A tryptophan on one of the target's helices was the landmark of this site, and the first helix of an 86-residue minibinder lay against it. The target was a helix-turn-helix domain from the Terrabacteria group.

Target sequence: MRTIDILLQNLRKYHGVDSLRDLAKKIEMSGYVLLNWSSGRSSPKLDQLDKIAYLINVEVSNLLVQDIEISITSPIWRDNVKRNFIENLGRYSQEKGIEKSWFDENPCGISYWAFRYYMNGNNRTVNLNKLDELAKILGIQTYQLLESRKIDEKEN

Starting binder: SNLDELMFLLFALIMYAEDEEDDRREARSAEERARAADDEDFDRGGSRSPRTREWYRRRREERQREREWYRMFARRFLRLLAERLQ

Predicted complex (target, then binder):
Amino acid sequence: MRTIDILLQNLRKYHGVDSLRDLAKKIEMSGYVLLNWSSGRSSPKLDQLDKIAYLINVEVSNLLVQDIEISITSPIWRDNVKRNFIENLGRYSQEKGIEKSWFDENPCGISYWAFRYYMNGNNRTVNLNKLDELAKILGIQTYQLLESRKIDEKEN
Amino acid sequence: SNLDELMFLLFALIMYAEDEEDDRREARSAEERARAADDEDFDRGGSRSPRTREWYRRRREERQREREWYRMFARRFLRLLAERLQ
């Protein structure tokens, strides 16, 4: 199941709607943009995910958890999605031991230069497709790139 | 190295420019379909709520900082390039 399908399914379930037309009204977005996302013609950017999460007051990562019941989650929206992305990308990259030479030995959908760009923490233009590619490289689920670290995890 | 830094800055500036063009292309495509469609409600996605206005207010400052960040990258790129051409 594509991450975009998880997103749209979670949002339709949260808003109690069956169609992208009705969903578009609930999240205040063009129905044509949603059609482009669903068809794979385009992919939501991090800011668009953040807007949707802000509107319904949930943590951005919860939008991407398969089979989650958003209406019962505890985490509320915080202005931390870019910080979470940088921290999680750095942590999982270190755990996997990813270095420049790794890309020579492990062909993937992301160049070393793109990966370095994201690792420097000053990226504005990450979209969901890029998050999926990064998650695949890191061996994690896509939502894990955006989740807040628990206090026990940071301190331990 | 100076060369690695130049390549990184060039890559970053290219990514920024391509993303800006993609954003304009997506906005134009949505407008063109909406103008051609009989169903304008489908294009609008509903009225802009106060909560959405607040989100955009927060993002305005962030976008200004992003533009300043890219101007800094461009200046750094040109400085390093000038050093290599000496």

Every structure and outcome here was predicted, and none was checked by experiment.

## Round 1: positions 33 and 39

The binder first received Arg33His + Asp39Glu. Arg33, in helix 1, lay against target Tyr32 and near target Arg41, while Asp39, in helix 2, formed a salt bridge with target Arg21. The calculation favored the pair, which became the running best. His33 kept the tyrosine contact, and Glu39 had no stable partner. Relief of repulsion between the arginines may have helped, though neither mutation was tested alone.

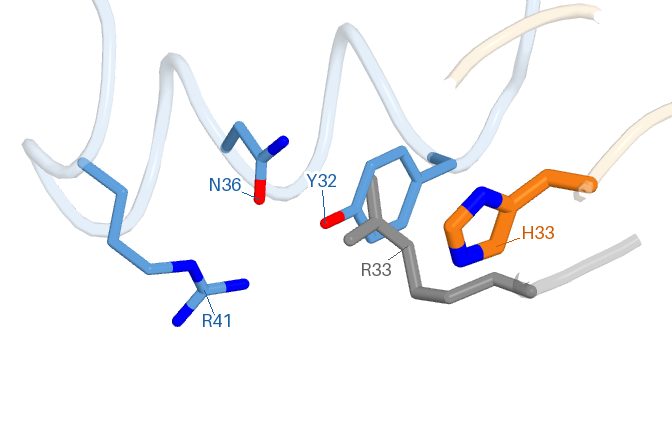
Arg33His near target Tyr32, Asn36 and Arg41, with the old side chain gray, the new one orange and target residues blue. The close-ups each come from a single predicted structure, whose polar contacts are dashed; the description keeps to bonds found in a majority of the models.

## Round 2: position 29

Ser29Glu replaced a helix 1 serine that only grazed target Tyr32. It was favored and carried forward. Glu29 rested against the ring, and binder Glu26 gained contact with target Val33. The longer side chain probably covered surface that serine could hardly reach.

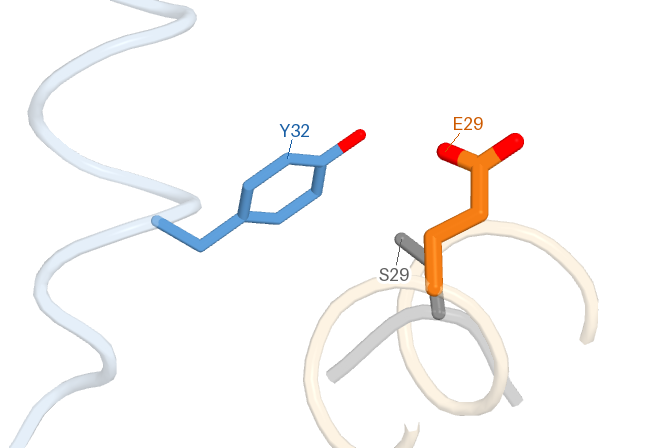
Ser29Glu beside target Tyr32.

## Round 3: positions 15 and 49

In Met15Tyr + Ser49His, the helix 1 methionine had touched target Tyr117 and Thr125, and the loop serine had hydrogen-bonded to target Glu28. The combination was disfavored and dropped. Tyr15 met target Ala114 and Tyr117, while His49 leaned on target Leu55. Either the lost hydrogen bond or the rigid bulk of tyrosine could have been responsible.

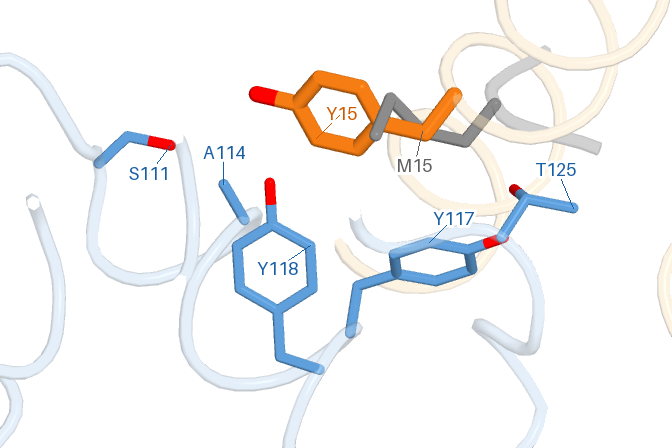
Met15Tyr among target Ala114, Tyr117, Tyr118 and Thr125.

## Round 4: position 52

Thr52Lys altered a helix 3 threonine that sat against target Glu28 and hydrogen-bonded to it. The calculation strongly disfavored it, so threonine stayed. Lys52 made a salt bridge with that glutamate, but binder Ser49 lost its bond to it, and helix 1 lost polar contacts with target Lys45 and Gln48. A long, flexible cation was apparently a poor substitute for a compact arrangement of hydrogen bonds.

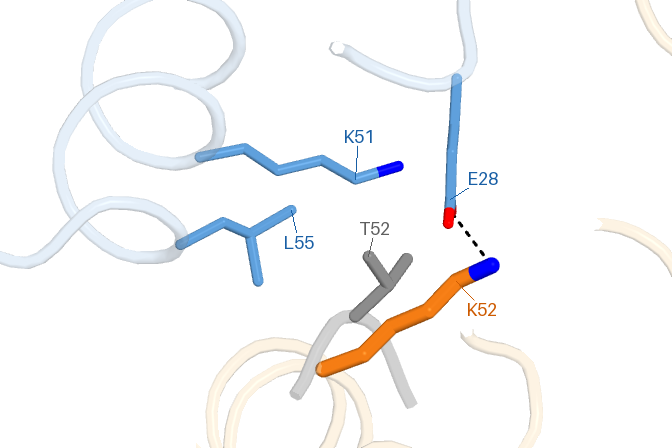
Thr52Lys with target Glu28, Lys51 and Leu55.

## Round 5: position 66

Glu66Ser shortened a helix 3 residue that formed salt bridges with target Lys82 and Arg124. The mutation was disfavored and discarded. Ser66 only brushed target Asn122 and Arg124, suggesting that this basic patch needed the charge or reach of glutamate.

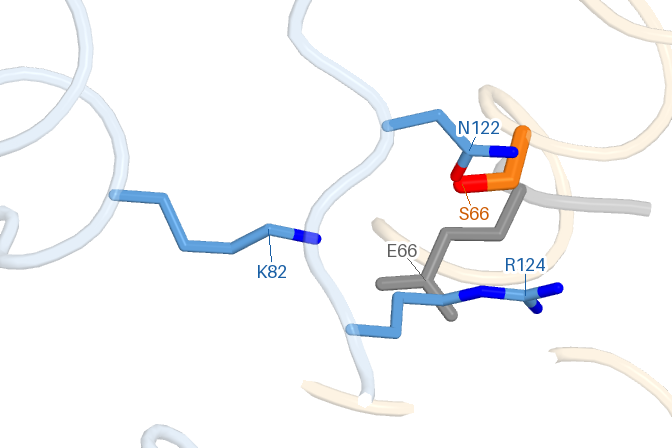
Glu66Ser with target Lys82, Asn122 and Arg124.

## Round 6: position 44

Arg44Lys changed a helix 2 residue with no lasting target contact. The calculation was essentially indifferent, and the running best stood. Lys44 also found no partner, so a swap that preserved charge probably had little to act on.

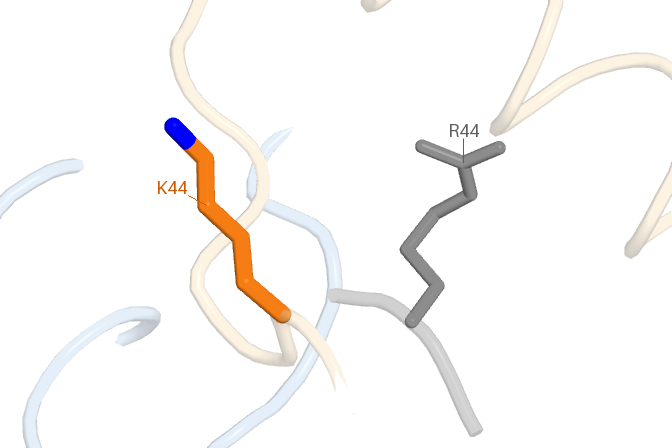
Arg44Lys, with the old binder overlaid on the new pose and no target residue near enough to draw.

## Round 7: positions 30 and 39

Next came Ala30Gln + Glu39Met. Ala30, in helix 1, skimmed target Ser30, Tyr32 and Val33, and in this model of the running best Glu39 did pair with target Arg21. The variant was disfavored and set aside. Gln30 touched target Val33, Met39 had no regular contact, and binder Glu26 and Glu29 lost their packing against target Val33 and Tyr32. Glutamine may have crowded its neighbors, or the missing charge at 39 may have mattered.

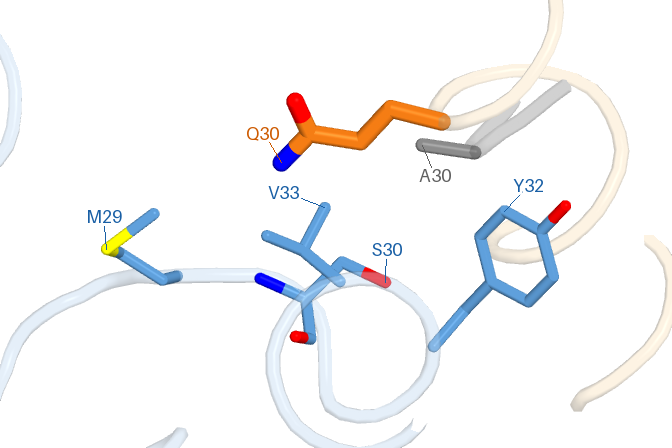
Ala30Gln near target Met29, Ser30, Tyr32 and Val33.

## Round 8: positions 7, 19 and 36

Met7Gln + Asp19Asn + Ala36Ser changed two helix 1 residues and a loop alanine that had no firm contact. Met7 lay on target Trp113, and Asp19 formed salt bridges with target Lys45 and Arg124 while touching target Thr125. Favored by the calculation, the trio entered the running best. Gln7 stayed on the tryptophan, Ser36 remained free, and Asn19 traded the salt bridges for a hydrogen bond to the threonine. A neutral amide is cheaper to bury than a carboxylate, which might explain the gain, but the mutations were not separated.

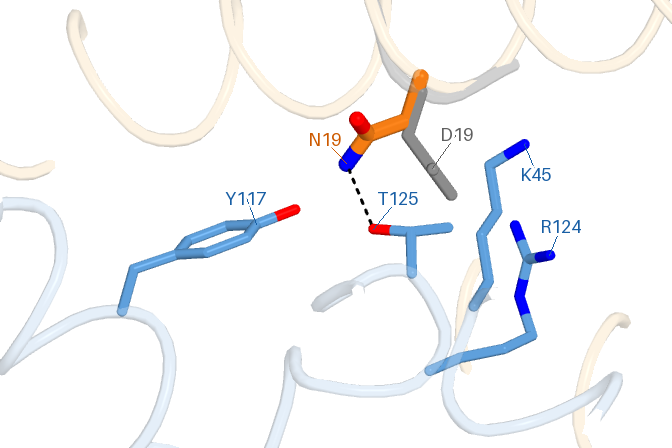
Asp19Asn among target Lys45, Tyr117, Arg124 and Thr125.

## Round 9: positions 24 and 35

Arg24Glu + Arg35Glu reversed two charges, in helix 1 and the following loop, neither in regular contact with the target. The result was about level, and the pair was not kept. Glu24 stayed unengaged, while Glu35 formed a salt bridge with target Arg21. The contacts did not explain why this brought no benefit.

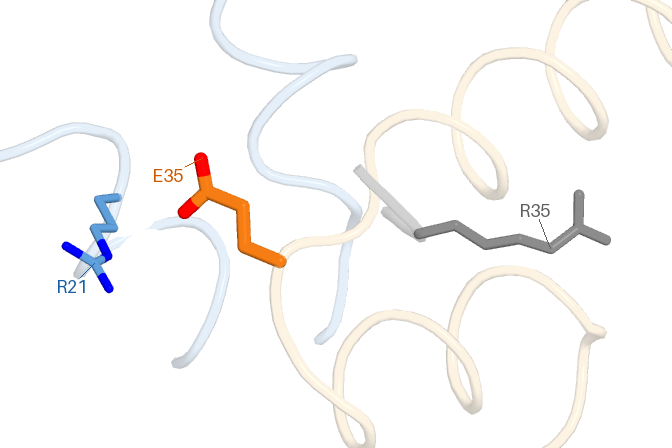
Arg35Glu beside target Arg21, with the old binder overlaid on the new pose.

## Round 10: position 59

Arg59His replaced a helix 3 arginine that paired with target Asp47 but also sat near target Arg124. Neither favored nor disfavored, it left the running best unchanged. His59 touched the aspartate without a salt bridge, so lost attraction and relieved repulsion may have cancelled.

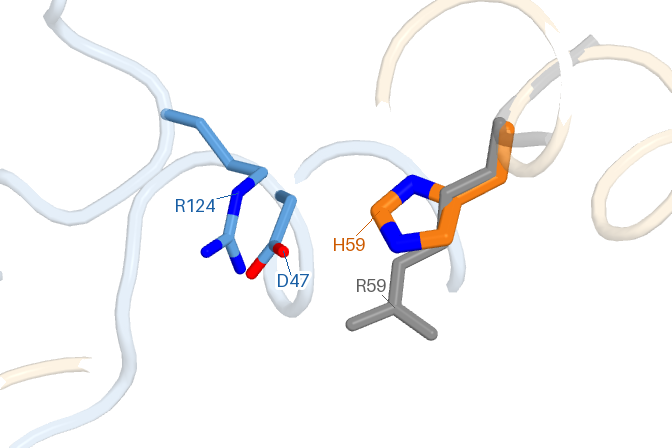
Arg59His with target Asp47 and Arg124.

## Round 11: positions 8 and 70

Before Phe8Leu + Tyr70Phe, the helix 1 phenylalanine nestled among target Trp113, Arg116, Tyr117 and Asn120, whereas Tyr70, in helix 3, had no persistent contact. The calculation disfavored the pair, and it was dropped. Leu8 no longer reached the asparagine, binder Glu5 lost its salt bridge to target Arg116, and Phe70 gained no partner. Leucine probably filled this aromatic patch less well, although an effect from position 70 could not be excluded.

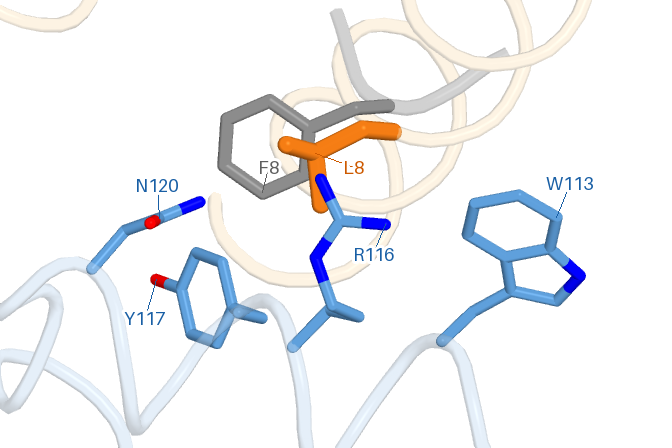
Phe8Leu among target Trp113, Arg116, Tyr117 and Asn120.

## Round 12: positions 20 and 39

Glu20Asp + Glu39Arg altered a helix 1 glutamate paired with target Arg124 and a helix 2 glutamate that here had no stable partner. This variant was disfavored, so both glutamates remained. Neither new residue held a contact, and binder Glu26 and Glu29 lost hydrogen bonds. Aspartate was plausibly too short for the salt bridge, and arginine may have been unwelcome near target Arg21.

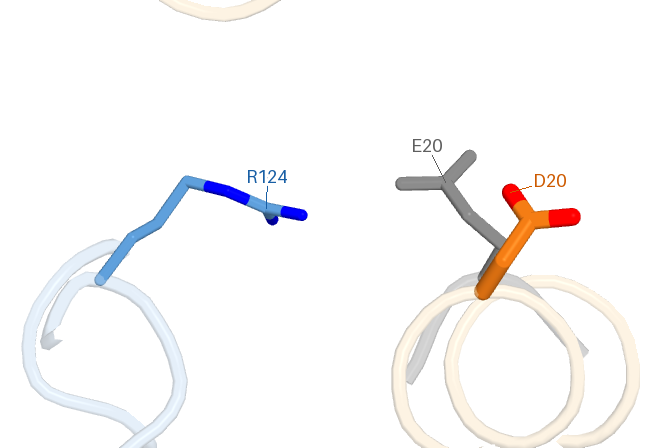
Glu20Asp with target Arg124.

## Round 13: positions 42 and 43

Phe42Ile + Asp43Val changed neighbors in helix 2 that had touched the target in the starting design but no longer did so reliably. The calculation favored them, and they were carried forward. Ile42 settled against target Lys25, Glu28 and Met29, Val43 met target Ser30, and binder Glu39 paired with target Arg21 again. Together, the compact nonpolar side chains may have let the helix seat more closely.

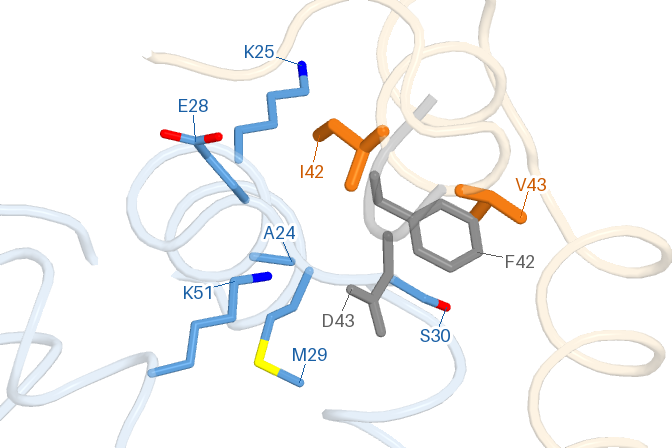
Phe42Ile + Asp43Val near target Lys25, Glu28, Met29 and Ser30.

## Round 14: position 51

Arg51Lys exchanged a helix 3 arginine that lay across target Tyr54 and Leu55 and hydrogen-bonded to the tyrosine's backbone. The calculation showed no real preference, and arginine was retained. Lys51 preserved the packing without the bond, suggesting that the bond contributed little.

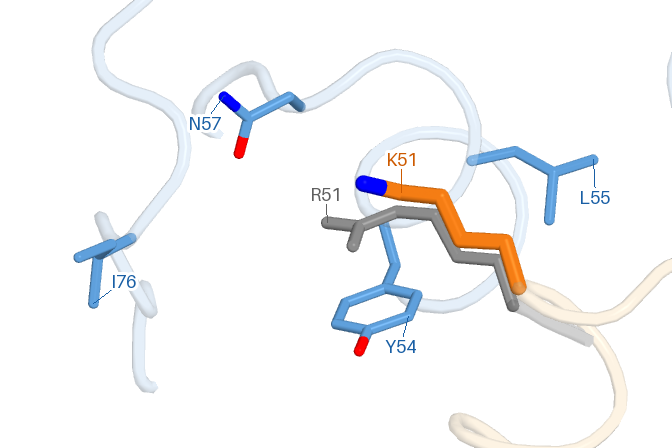
Arg51Lys with target Tyr54, Leu55, Asn57 and Ile76.

## Round 15: position 59 again

Arg59His was repeated on the updated running best, where Arg59 still paired with target Asp47 near target Arg124. The outcome was again neutral, and the mutation was left out. This time His59 had no consistent contact, while binder Trp55 gained packing against target Asp50. The arginine's net contribution appeared small.

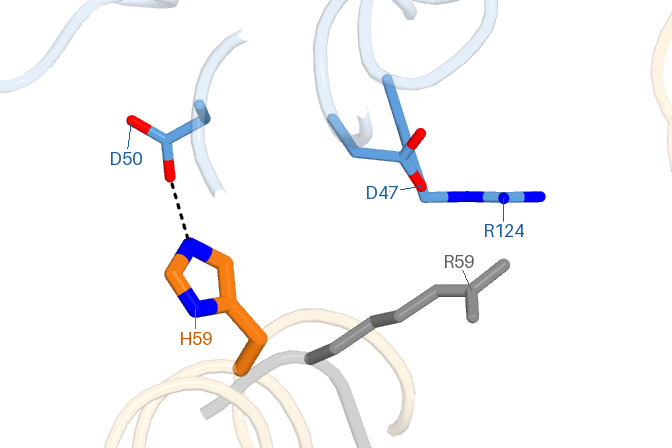
Arg59His with target Asp47, Asp50 and Arg124.

## The resulting design

The overall best came from round 13 and carried Ser29Glu + Arg33His + Asp39Glu + Met7Gln + Asp19Asn + Ala36Ser + Phe42Ile + Asp43Val. It was strongly favored over the start, and its interface was predicted with confidence.

Final binder: SNLDELQFLLFALIMYAENEEDDRREAREAEEHARSADEEDIVRGGSRSPRTREWYRRRREERQREREWYRMFARRFLRLLAERLQ

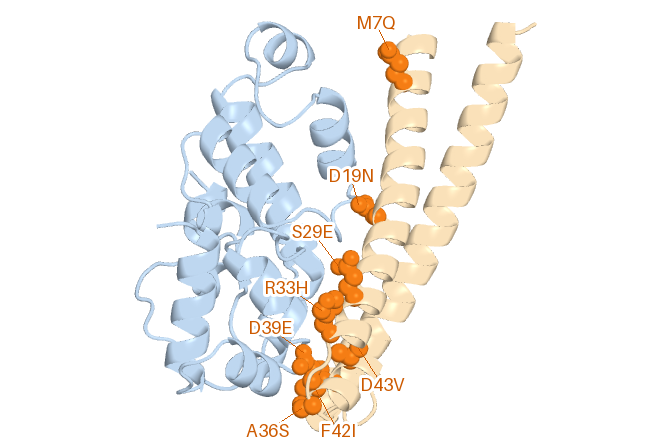
The final complex, with the target pale blue, the binder pale orange and side chains that differ from the start as orange spheres.

## What the predictions favored

In the favored models, binder Phe8, Phe11 and Met15 covered the patch around target Trp113 and Tyr117. Long acidic side chains at 20 and 66 engaged target Arg124, while neutral Asn19 bonded to target Thr125. Small hydroxyl residues at 49 and 52 held target Glu28, and binder Arg51 and Trp55 lay against target Tyr54. Near target Tyr32, glutamate was preferred at 29. Histidine at 33, glutamate at 39 and branched nonpolar residues at 42 and 43 were favored within combinations.

The clearest things to avoid were lysine at 52 and serine at 66. Combined mutations also argued, less directly, against shrinking 8 or 20, enlarging 15, 30 or 49, and removing the acid at 39. Overall, the predictions favored side chains sized to their patch of the target, and a new salt bridge did not by itself ensure better predicted binding.